Tuning a nanobody against a starvation-inducible DNA-binding protein

The target, starvation-inducible DNA-binding protein from Clostridium: MAKQDSNKLVKELNIFVSNMGILYTKVHNYHWYIEGPGFFQLHKQYEEYYMAVSEDYDLVAERLLIMGYKPLANTNDYLENATLKDRKSEPISTKQSVTDLKADFKHISDQLKKLIDLSEEAGDDVTNDMMISLKTKYDKYIWMLDSYEG

The starting binder, a 126-residue nanobody: QVQLVESGGGLVQAGGSLRLSCAASGRTDGLFAMGWFRQAQGKEREFVATINLLNDRTYYTNSVKGRFTISRDDATNTVYLQMNSLKPEDTAIYYCAATDTVDSRLFTRLEYMNYWGQGTQVTVSS

The two are predicted to dock like this:
């Protein structure tokens, strides 16, 4: 595998870990601060989402370690390197949270597409398979939220 | 296992410009930052500029802000320092440095740089 192709993949994986660290907190923010119709449904659904996010970024961080690289592992570095933005600690309507979280998942799905391409270029079949599996999951989340909006 | 090779140093008149280059080779894919430190005769080595290799965020010591620009070419693993409006006080040996430290708060800290070049002399005459 070419070092230049591996370098791009490793860097993007660490940006992904950072985005997922931010997203984990951001979904808790939605979980805690939503108000309005659909509260009980979304309160529970968002719990399932942040648990999935937690598992997913552990998987990717451990993949970095298996590849012989250091994953980013503190909140300062997540904020420094993430492309996803955190959210102010304040109330949000259930309707707005669905719109915002759908956008957050689209951001992750777009990054997963980039990671699929980068892992293919690097000839890293294991990472490629992992990124495809994750994109399938996050695309399903986008569809579910889109359907909830109507 | 990472080698850093500087070039571009030399003699220049005050107010002039120089561009330093640092080519990284070896196992560069584990690096998180690269940049420049300098050491004037009789002084301690000091931070000049570094760049975060994940997001291109840049860090500068106050005395060079607005005059120096750090940049990189990811395709060639090369980092550049464009030095404009040079002053005699900028005279020093300039060292390329790189770190595999994962904490971005440490990217300006000399003691956390794992790899160093041999240095290139920059002399600014009045």
């Amino acid at each position: 595998m070419a070092k230049q192709d591996s370098n791009k993949l490793v860097k993007e994986l660490n940006i992904f870990v950072s985005n997922m660290g931010i997203l984990y907190t951001k979904v808790h923010n939605y979980h805690w601060y939503i108000e309005g119709p659909g509260f009980f449904q979304l309160h529970k659904q968002y719990e399932e989402y942040y648990m999935a996010v937690s598992e997913d970024y552990d998987l990717v961080a451990e993949r970095l370690l298996i590849m012989g690289y250091k994953p980013l592992a503190n909140t300062n570095d997540y904020l420094e390197n993430a492309t996803l933005k955190d959210r102010k600690s304040e109330p949000i309507s259930t309707k707005q949270s669905v719109t915002d979280l759908k956008a957050d998942f689209k951001h992750i799905s777009d990054q997963l597409k980039k990671l699929i391409d980068l892992s293919e270029e690097a000839g890293d079949d294991v990472t490629n398979d992992m990124m495809i599996s994750l994109k399938t999951k996050y695309d399903k989340y986008i569809w579910m939220l889109d359907s909830y909006e109507g | 296992q990472v080698q850093l090779v500087e070039s571009g140093g030399g003699l220049v008149q005050a107010g002039g410009s120089l561009r330093l280059s640092c080519a990284a080779s070896g196992r560069t894919d584990g690096l998180f930052a690269m940049g420049w430190f300098r050491q004037a005769q009789g002084k301690e080595r000091e931070f000049v500029a570094t760049i975060n290799l994940l997001n291109d965020r840049t860090y500068y010591t106050n005395s060079v802000k607005g005059r120096f620009t750090i940049s990189r070419d990811d395709a060639t693993n090369t980092v550049y320092l464009q030095m404009n409006s040079l002053k005699p006080e900028d005279t020093a040996i300039y060292y390329c440095a790189a770190t595999d430290t994962v904490d971005s708060r440490l990217f300006t800290r000399l003691e956390y740089m794992n790899y160093w070049g041999q240095g290139t002399q920059v002399t600014v005459s009045s």

The site combined helical target residues, including K11, N76, D77, E80 and N81, with loop residues such as N7, Y69, K70 and L72. The binder's CDR1 lay against N7, Y69, K70 and L72, its CDR2 met E80 and N81, and its CDR3 reached K70, N76 and D77. Numbering is sequential along each chain, not by an antibody scheme. Every structure and outcome here reflects a computer model's view, not a laboratory measurement.

Each mutant was made from the best design so far, the current lead, and compared with it. All mutations were in the binder.

1. Binding by the F32->E, N52->K, L54->V mutant was predicted to trail far behind the starting design. In CDR1, F32 had packed on the target's K70 and L72; in CDR2, N52 had hydrogen-bonded to N81 while L54 rested on L72 and N81. The mutant could not be placed reliably. Adding charges while shrinking nonpolar side chains may have disrupted this patch, but no single mutation could be blamed.

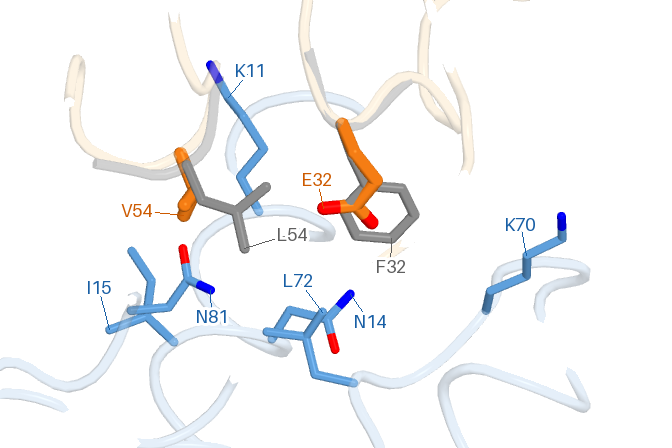
L54->V and F32->E overlaid on the earlier pose near target K70, L72 and N81, with old side chains gray, new ones orange and target residues blue. Here and below, any dashes link polar atoms that lie close in one sampled model; the discussion ignores those that don't recur across predictions.

2. With D29->A and N114->D, the binder was expected to bind more tightly. In CDR1, A29 gave up the aspartate's hydrogen bond to the target's Y69 but still packed on N7 and Y69, reached V10, and bonded to N7 through its backbone. Framework residue N77 also gained a hydrogen bond to target N7. Position 114 in CDR3 had no lasting contact either way. An uncharged residue plausibly suited the partly nonpolar surface around V10, though neither mutation was tested alone. Both entered the current lead.

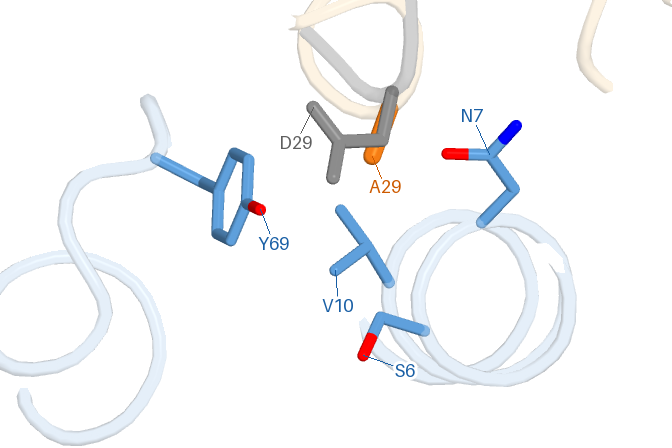
D29->A beside target N7, V10 and Y69.

3. With N52->D, L54->M and D103->N in place, the target was predicted to be engaged far worse than by the current lead. N52 had bonded to the target's N81, L54 had packed on K11 and N81, and D103 in CDR3 had sat near the like-charged D77. No dependable pose emerged. A new negative charge near the target's E80 may have contributed, but the three effects could not be separated.

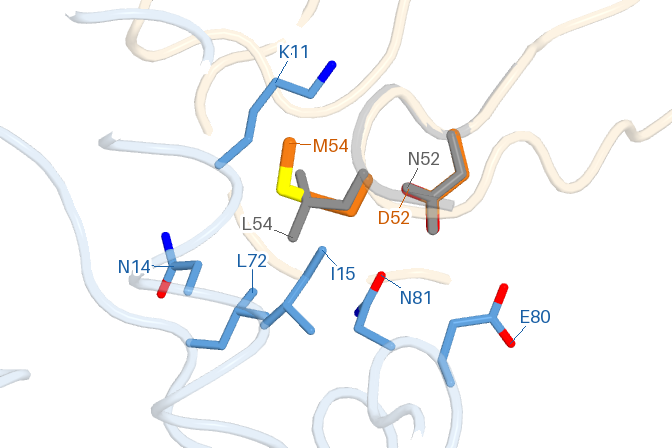
L54->M and N52->D overlaid on the earlier pose near target K11, E80 and N81.

4. Think of A29->D with R57->K as a predicted downgrade to binding. In CDR2, K57 preserved the arginine's packing and salt bridge with the target's E80. Restoring D29 recovered the hydrogen bond to Y69 but lost the V10 contact and the bonds from binder residues 29 and 77 to N7. This reversal supported, without proving, a preference for an uncharged residue at 29.

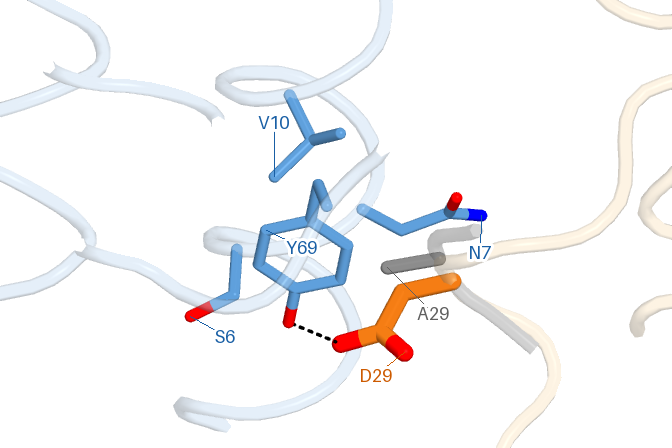
A29->D next to target N7, V10 and Y69.

5. Predicted binding by the A29->Y, L54->F, S104->I mutant fell far short of the current lead's. The model found no convincing arrangement. Aromatic rings may have crowded the spaces that A29 occupied by the target's V10 and L54 by K11 and N81. In CDR3, isoleucine also lacked the hydroxyl with which S104 had bonded to N76 and D77. Any of these could have mattered.

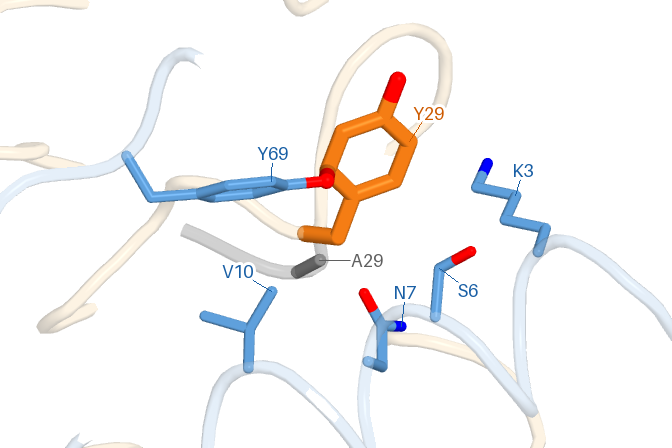
A29->Y among target N7, V10 and Y69.

6. With F32->L and D103->G, the binder was expected to bind less tightly. G103 removed the like-charge pairing with the target's D77 and made backbone hydrogen bonds to D77 and N81. However, L32 kept only L72, losing K70. Binder V102 also left K70, and D100 exchanged its backbone bond to that lysine for packing. A loosened hold on K70 may have outweighed the new bonds.

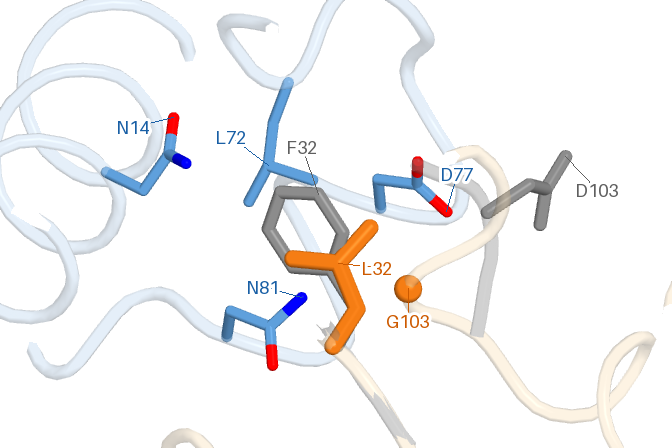
D103->G and F32->L near target L72, D77 and N81, with the earlier binder overlaid on the new pose.

7. With L53->D, D100->E and L106->Y in place, the modelled binder engaged the target about as well as the current lead did. In CDR2, D53 made a backbone hydrogen bond to the target's K11, which leucine had only grazed. In CDR3, E100 kept the backbone bond to K70 but lost the salt bridge, while position 106 stayed out of steady contact. The changes may have cancelled or mattered little, and none was kept.

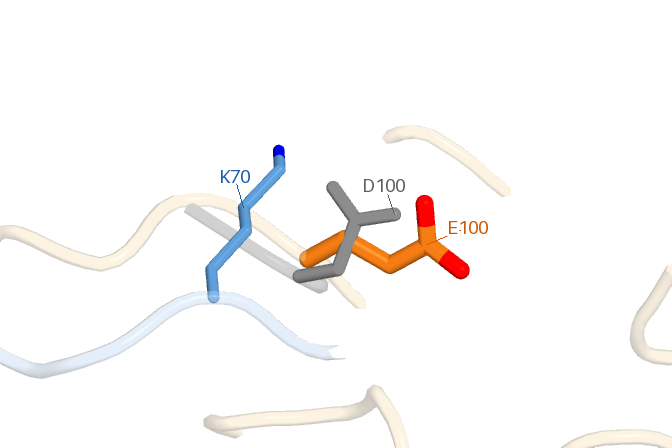
D100->E beside target K70.

8. Think of T58->P as a predicted upgrade to binding. Neither residue at this CDR2 position touched the target consistently, so contacts did not explain the result. Proline restricts the backbone and may have steadied the neighboring residues that faced the target's E80. P58 joined the current lead.

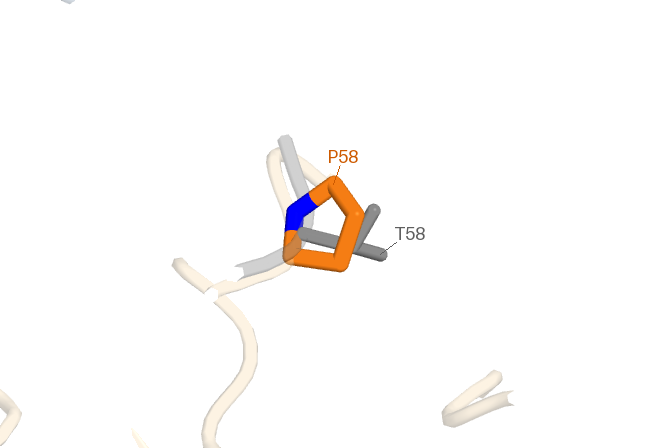
T58->P, with no target residue near enough to be drawn.

9. Binding by the V102->L mutant was predicted to trail that of the current lead. The longer CDR3 side chain still packed on the target's K70 and now reached L72 as well. Extra contact was therefore no guarantee of improvement; the added bulk may have fitted awkwardly against this target loop.

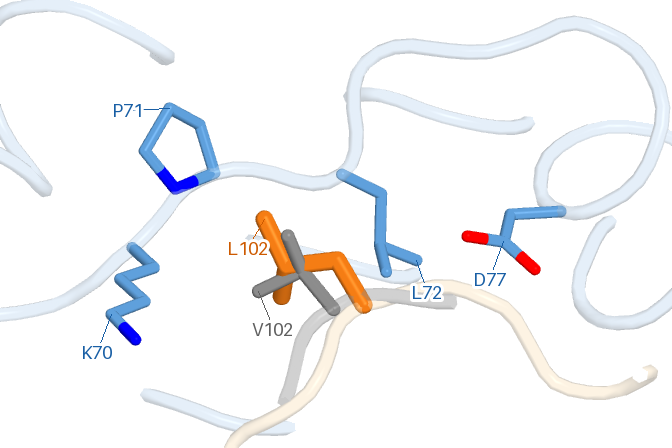
V102->L against target K70, P71 and L72.

10. With D103->K, the binder was expected to bind far less tightly. Replacing the aspartate near the target's D77 with a positive residue might seem to turn repulsion into attraction, yet no reliable pose remained. The contacts offered no explanation. Since asparagine and glycine had also appeared here in poorer mutants, D103 may have helped to shape CDR3.

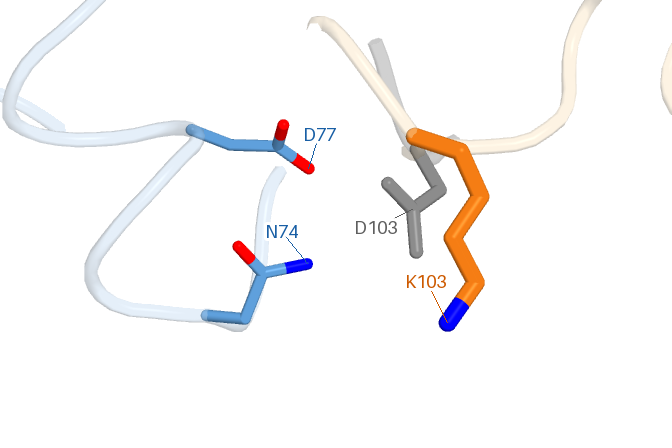
D103->K near target N74 and D77.

11. With T28->N and R57->Y in place, the target was predicted to be engaged worse than by the current lead. In CDR1, N28 retained the threonine's hydrogen bond to the target's N7. Y57 merely brushed E80, where arginine had packed and formed a salt bridge. Losing that charge pair was the likelier cause, although it was not isolated.

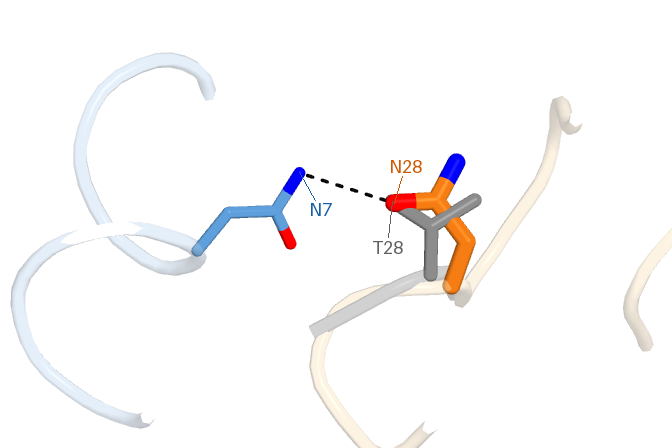
T28->N beside target N7.

12. Think of T101->V, V102->P and R109->K, all in CDR3, as a computed gain in binding. P102 packed on the target's K70 as valine had, positions 101 and 109 made no steady contact, and A29 lost its backbone bond to N7. These contacts did not account for the gain, though proline may have stiffened the loop without adding bulk. All three mutations were carried forward.

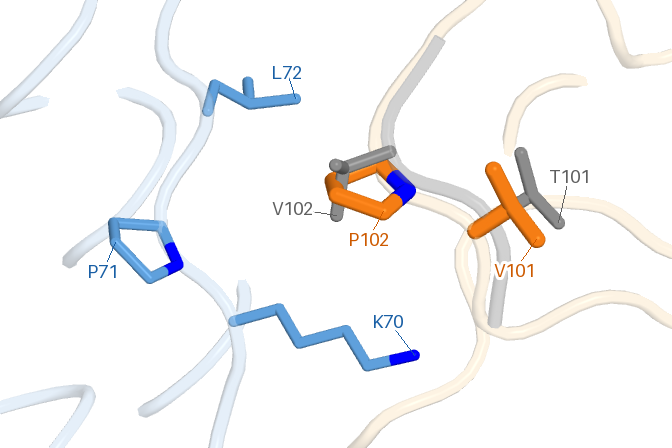
V102->P and T101->V near target K70, P71 and L72.

13. Binding by the F32->Y, D100->Y, P102->W mutant was predicted to fall far below that of the current lead. Y32 kept the target's L72 and bonded to D77 and N81, but left K70. Y100 scarcely reached K70, losing the aspartate's salt bridge and backbone bond. W102 covered K70 and L72, as leucine had. Together, the larger side chains may have overcrowded this region.

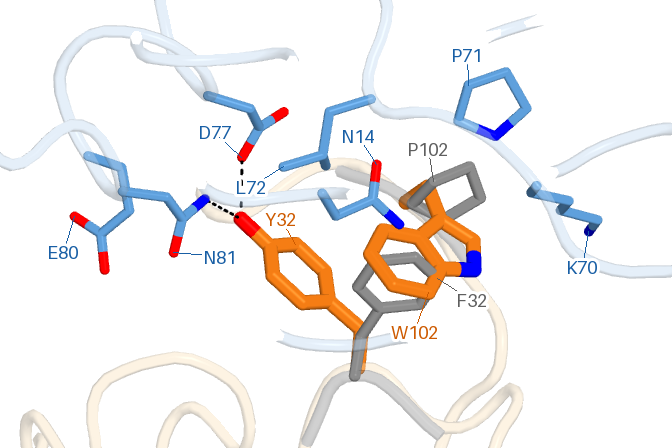
P102->W and F32->Y around target K70, L72, D77 and N81.

14. With A29->Q, N52->Y and D100->E, the binder was expected to bind more tightly. Q29 lost alanine's backbone bond, by then to the target's K11, but kept the packing on N7, V10 and Y69 and bonded to Y69 without adding charge. Y52 bonded to D77 as well as N81 and packed on E80 and N81. Binder N55 bonded to the E80 and N81 side chains, and P102 reached L72, while R57 and R105 lost packing on E80 and N76, respectively. E100 only grazed K70, suggesting that the old salt bridge was dispensable in this setting. All three entered the current lead.

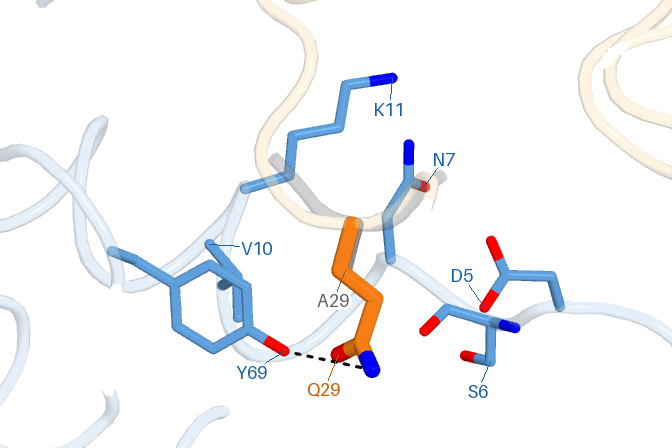
A29->Q among target N7, V10, K11 and Y69.

15. With Y52->E in place, the modelled binder engaged the target worse than the current lead did. The tyrosine's packing and hydrogen bonds disappeared, the glutamate lay near the target's like-charged E80, and binder N55 lost its bond to E80. This single mutation supported the inference that an uncharged hydrogen-bonding residue suited position 52.

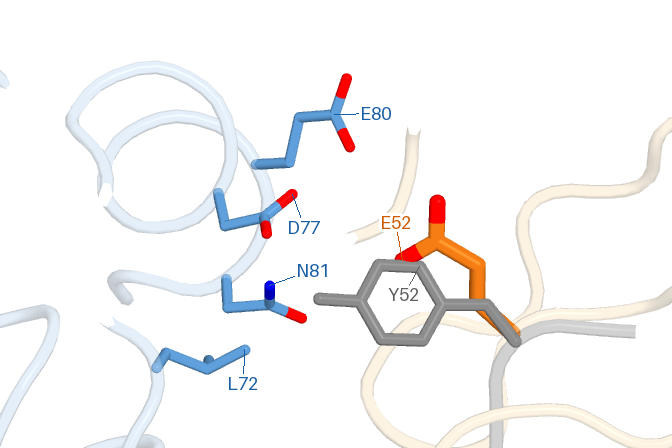
Y52->E facing target D77, E80 and N81.

16. Think of R27->Y, Y59->D and E100->P as a predicted step down in binding. In CDR1, R27 had bonded to the target's Y69 and the backbone of M67 and G68. Y27 kept the G68 bond and packing on Y69 but lost the other bonds, and binder Q29 left V10. D59 lost the tyrosine's faint contact with E80, although R57 regained packing there, and P100 remained marginal at K70. Arginine's reach and multiple donors probably suited this target loop better, though the mutations were not separated.

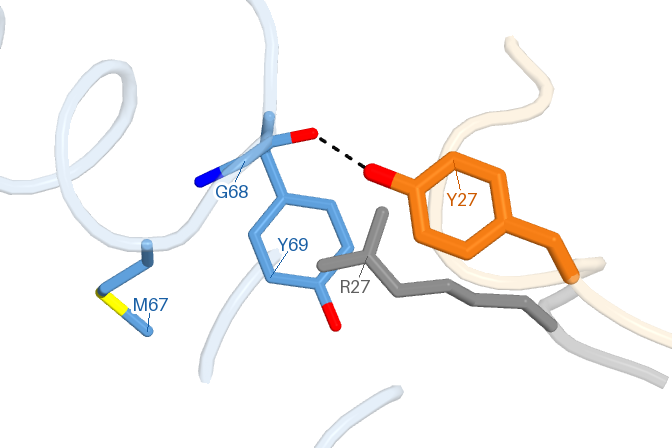
R27->Y beside target M67, G68 and Y69.

The best design overall was mutant 14, which had a confidently modelled interface and was predicted to bind far better than the start. It carried D29->Q, N52->Y, T58->P, D100->E, T101->V, V102->P, R109->K and N114->D.

Its sequence: QVQLVESGGGLVQAGGSLRLSCAASGRTQGLFAMGWFRQAQGKEREFVATIYLLNDRPYYTNSVKGRFTISRDDATNTVYLQMNSLKPEDTAIYYCAATEVPDSRLFTKLEYMDYWGQGTQVTVSS

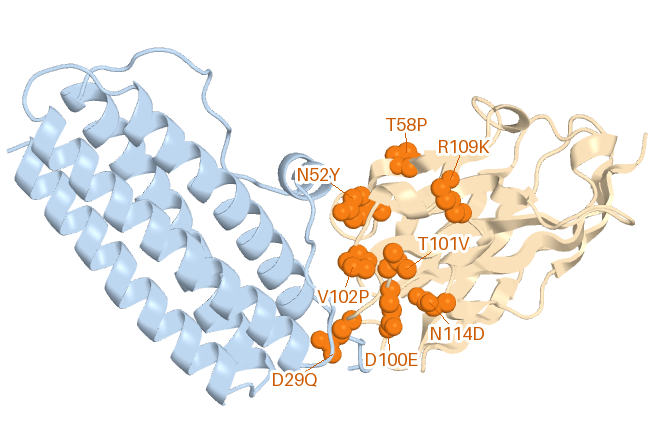
The whole final complex, with the target pale blue, the binder pale orange and side chains differing from the start as orange spheres.

Against this target, the predictions favored a CDR1 with arginine at 27 bonding to the M67–Y69 loop, uncharged alanine or glutamine at 29 against N7, V10 and Y69, and phenylalanine at 32 on K70 and L72. In CDR2, they favored tyrosine at 52 and asparagine at 55 bonding to the D77, E80 and N81 patch, leucine at 54 packing on K11 and N81, a positive residue at 57 pairing with E80, and proline at 58. In CDR3, they favored a compact residue at 102 against K70, aspartate at 103, and serine at 104 bonding to N76 and D77. Many of these preferences rested on combined mutations or retained contacts. Single mutations gave the clearest predicted warnings: avoid negative charge at 52, extra bulk at 102, and lysine at 103, however attractive its pairing with the target's D77 might look.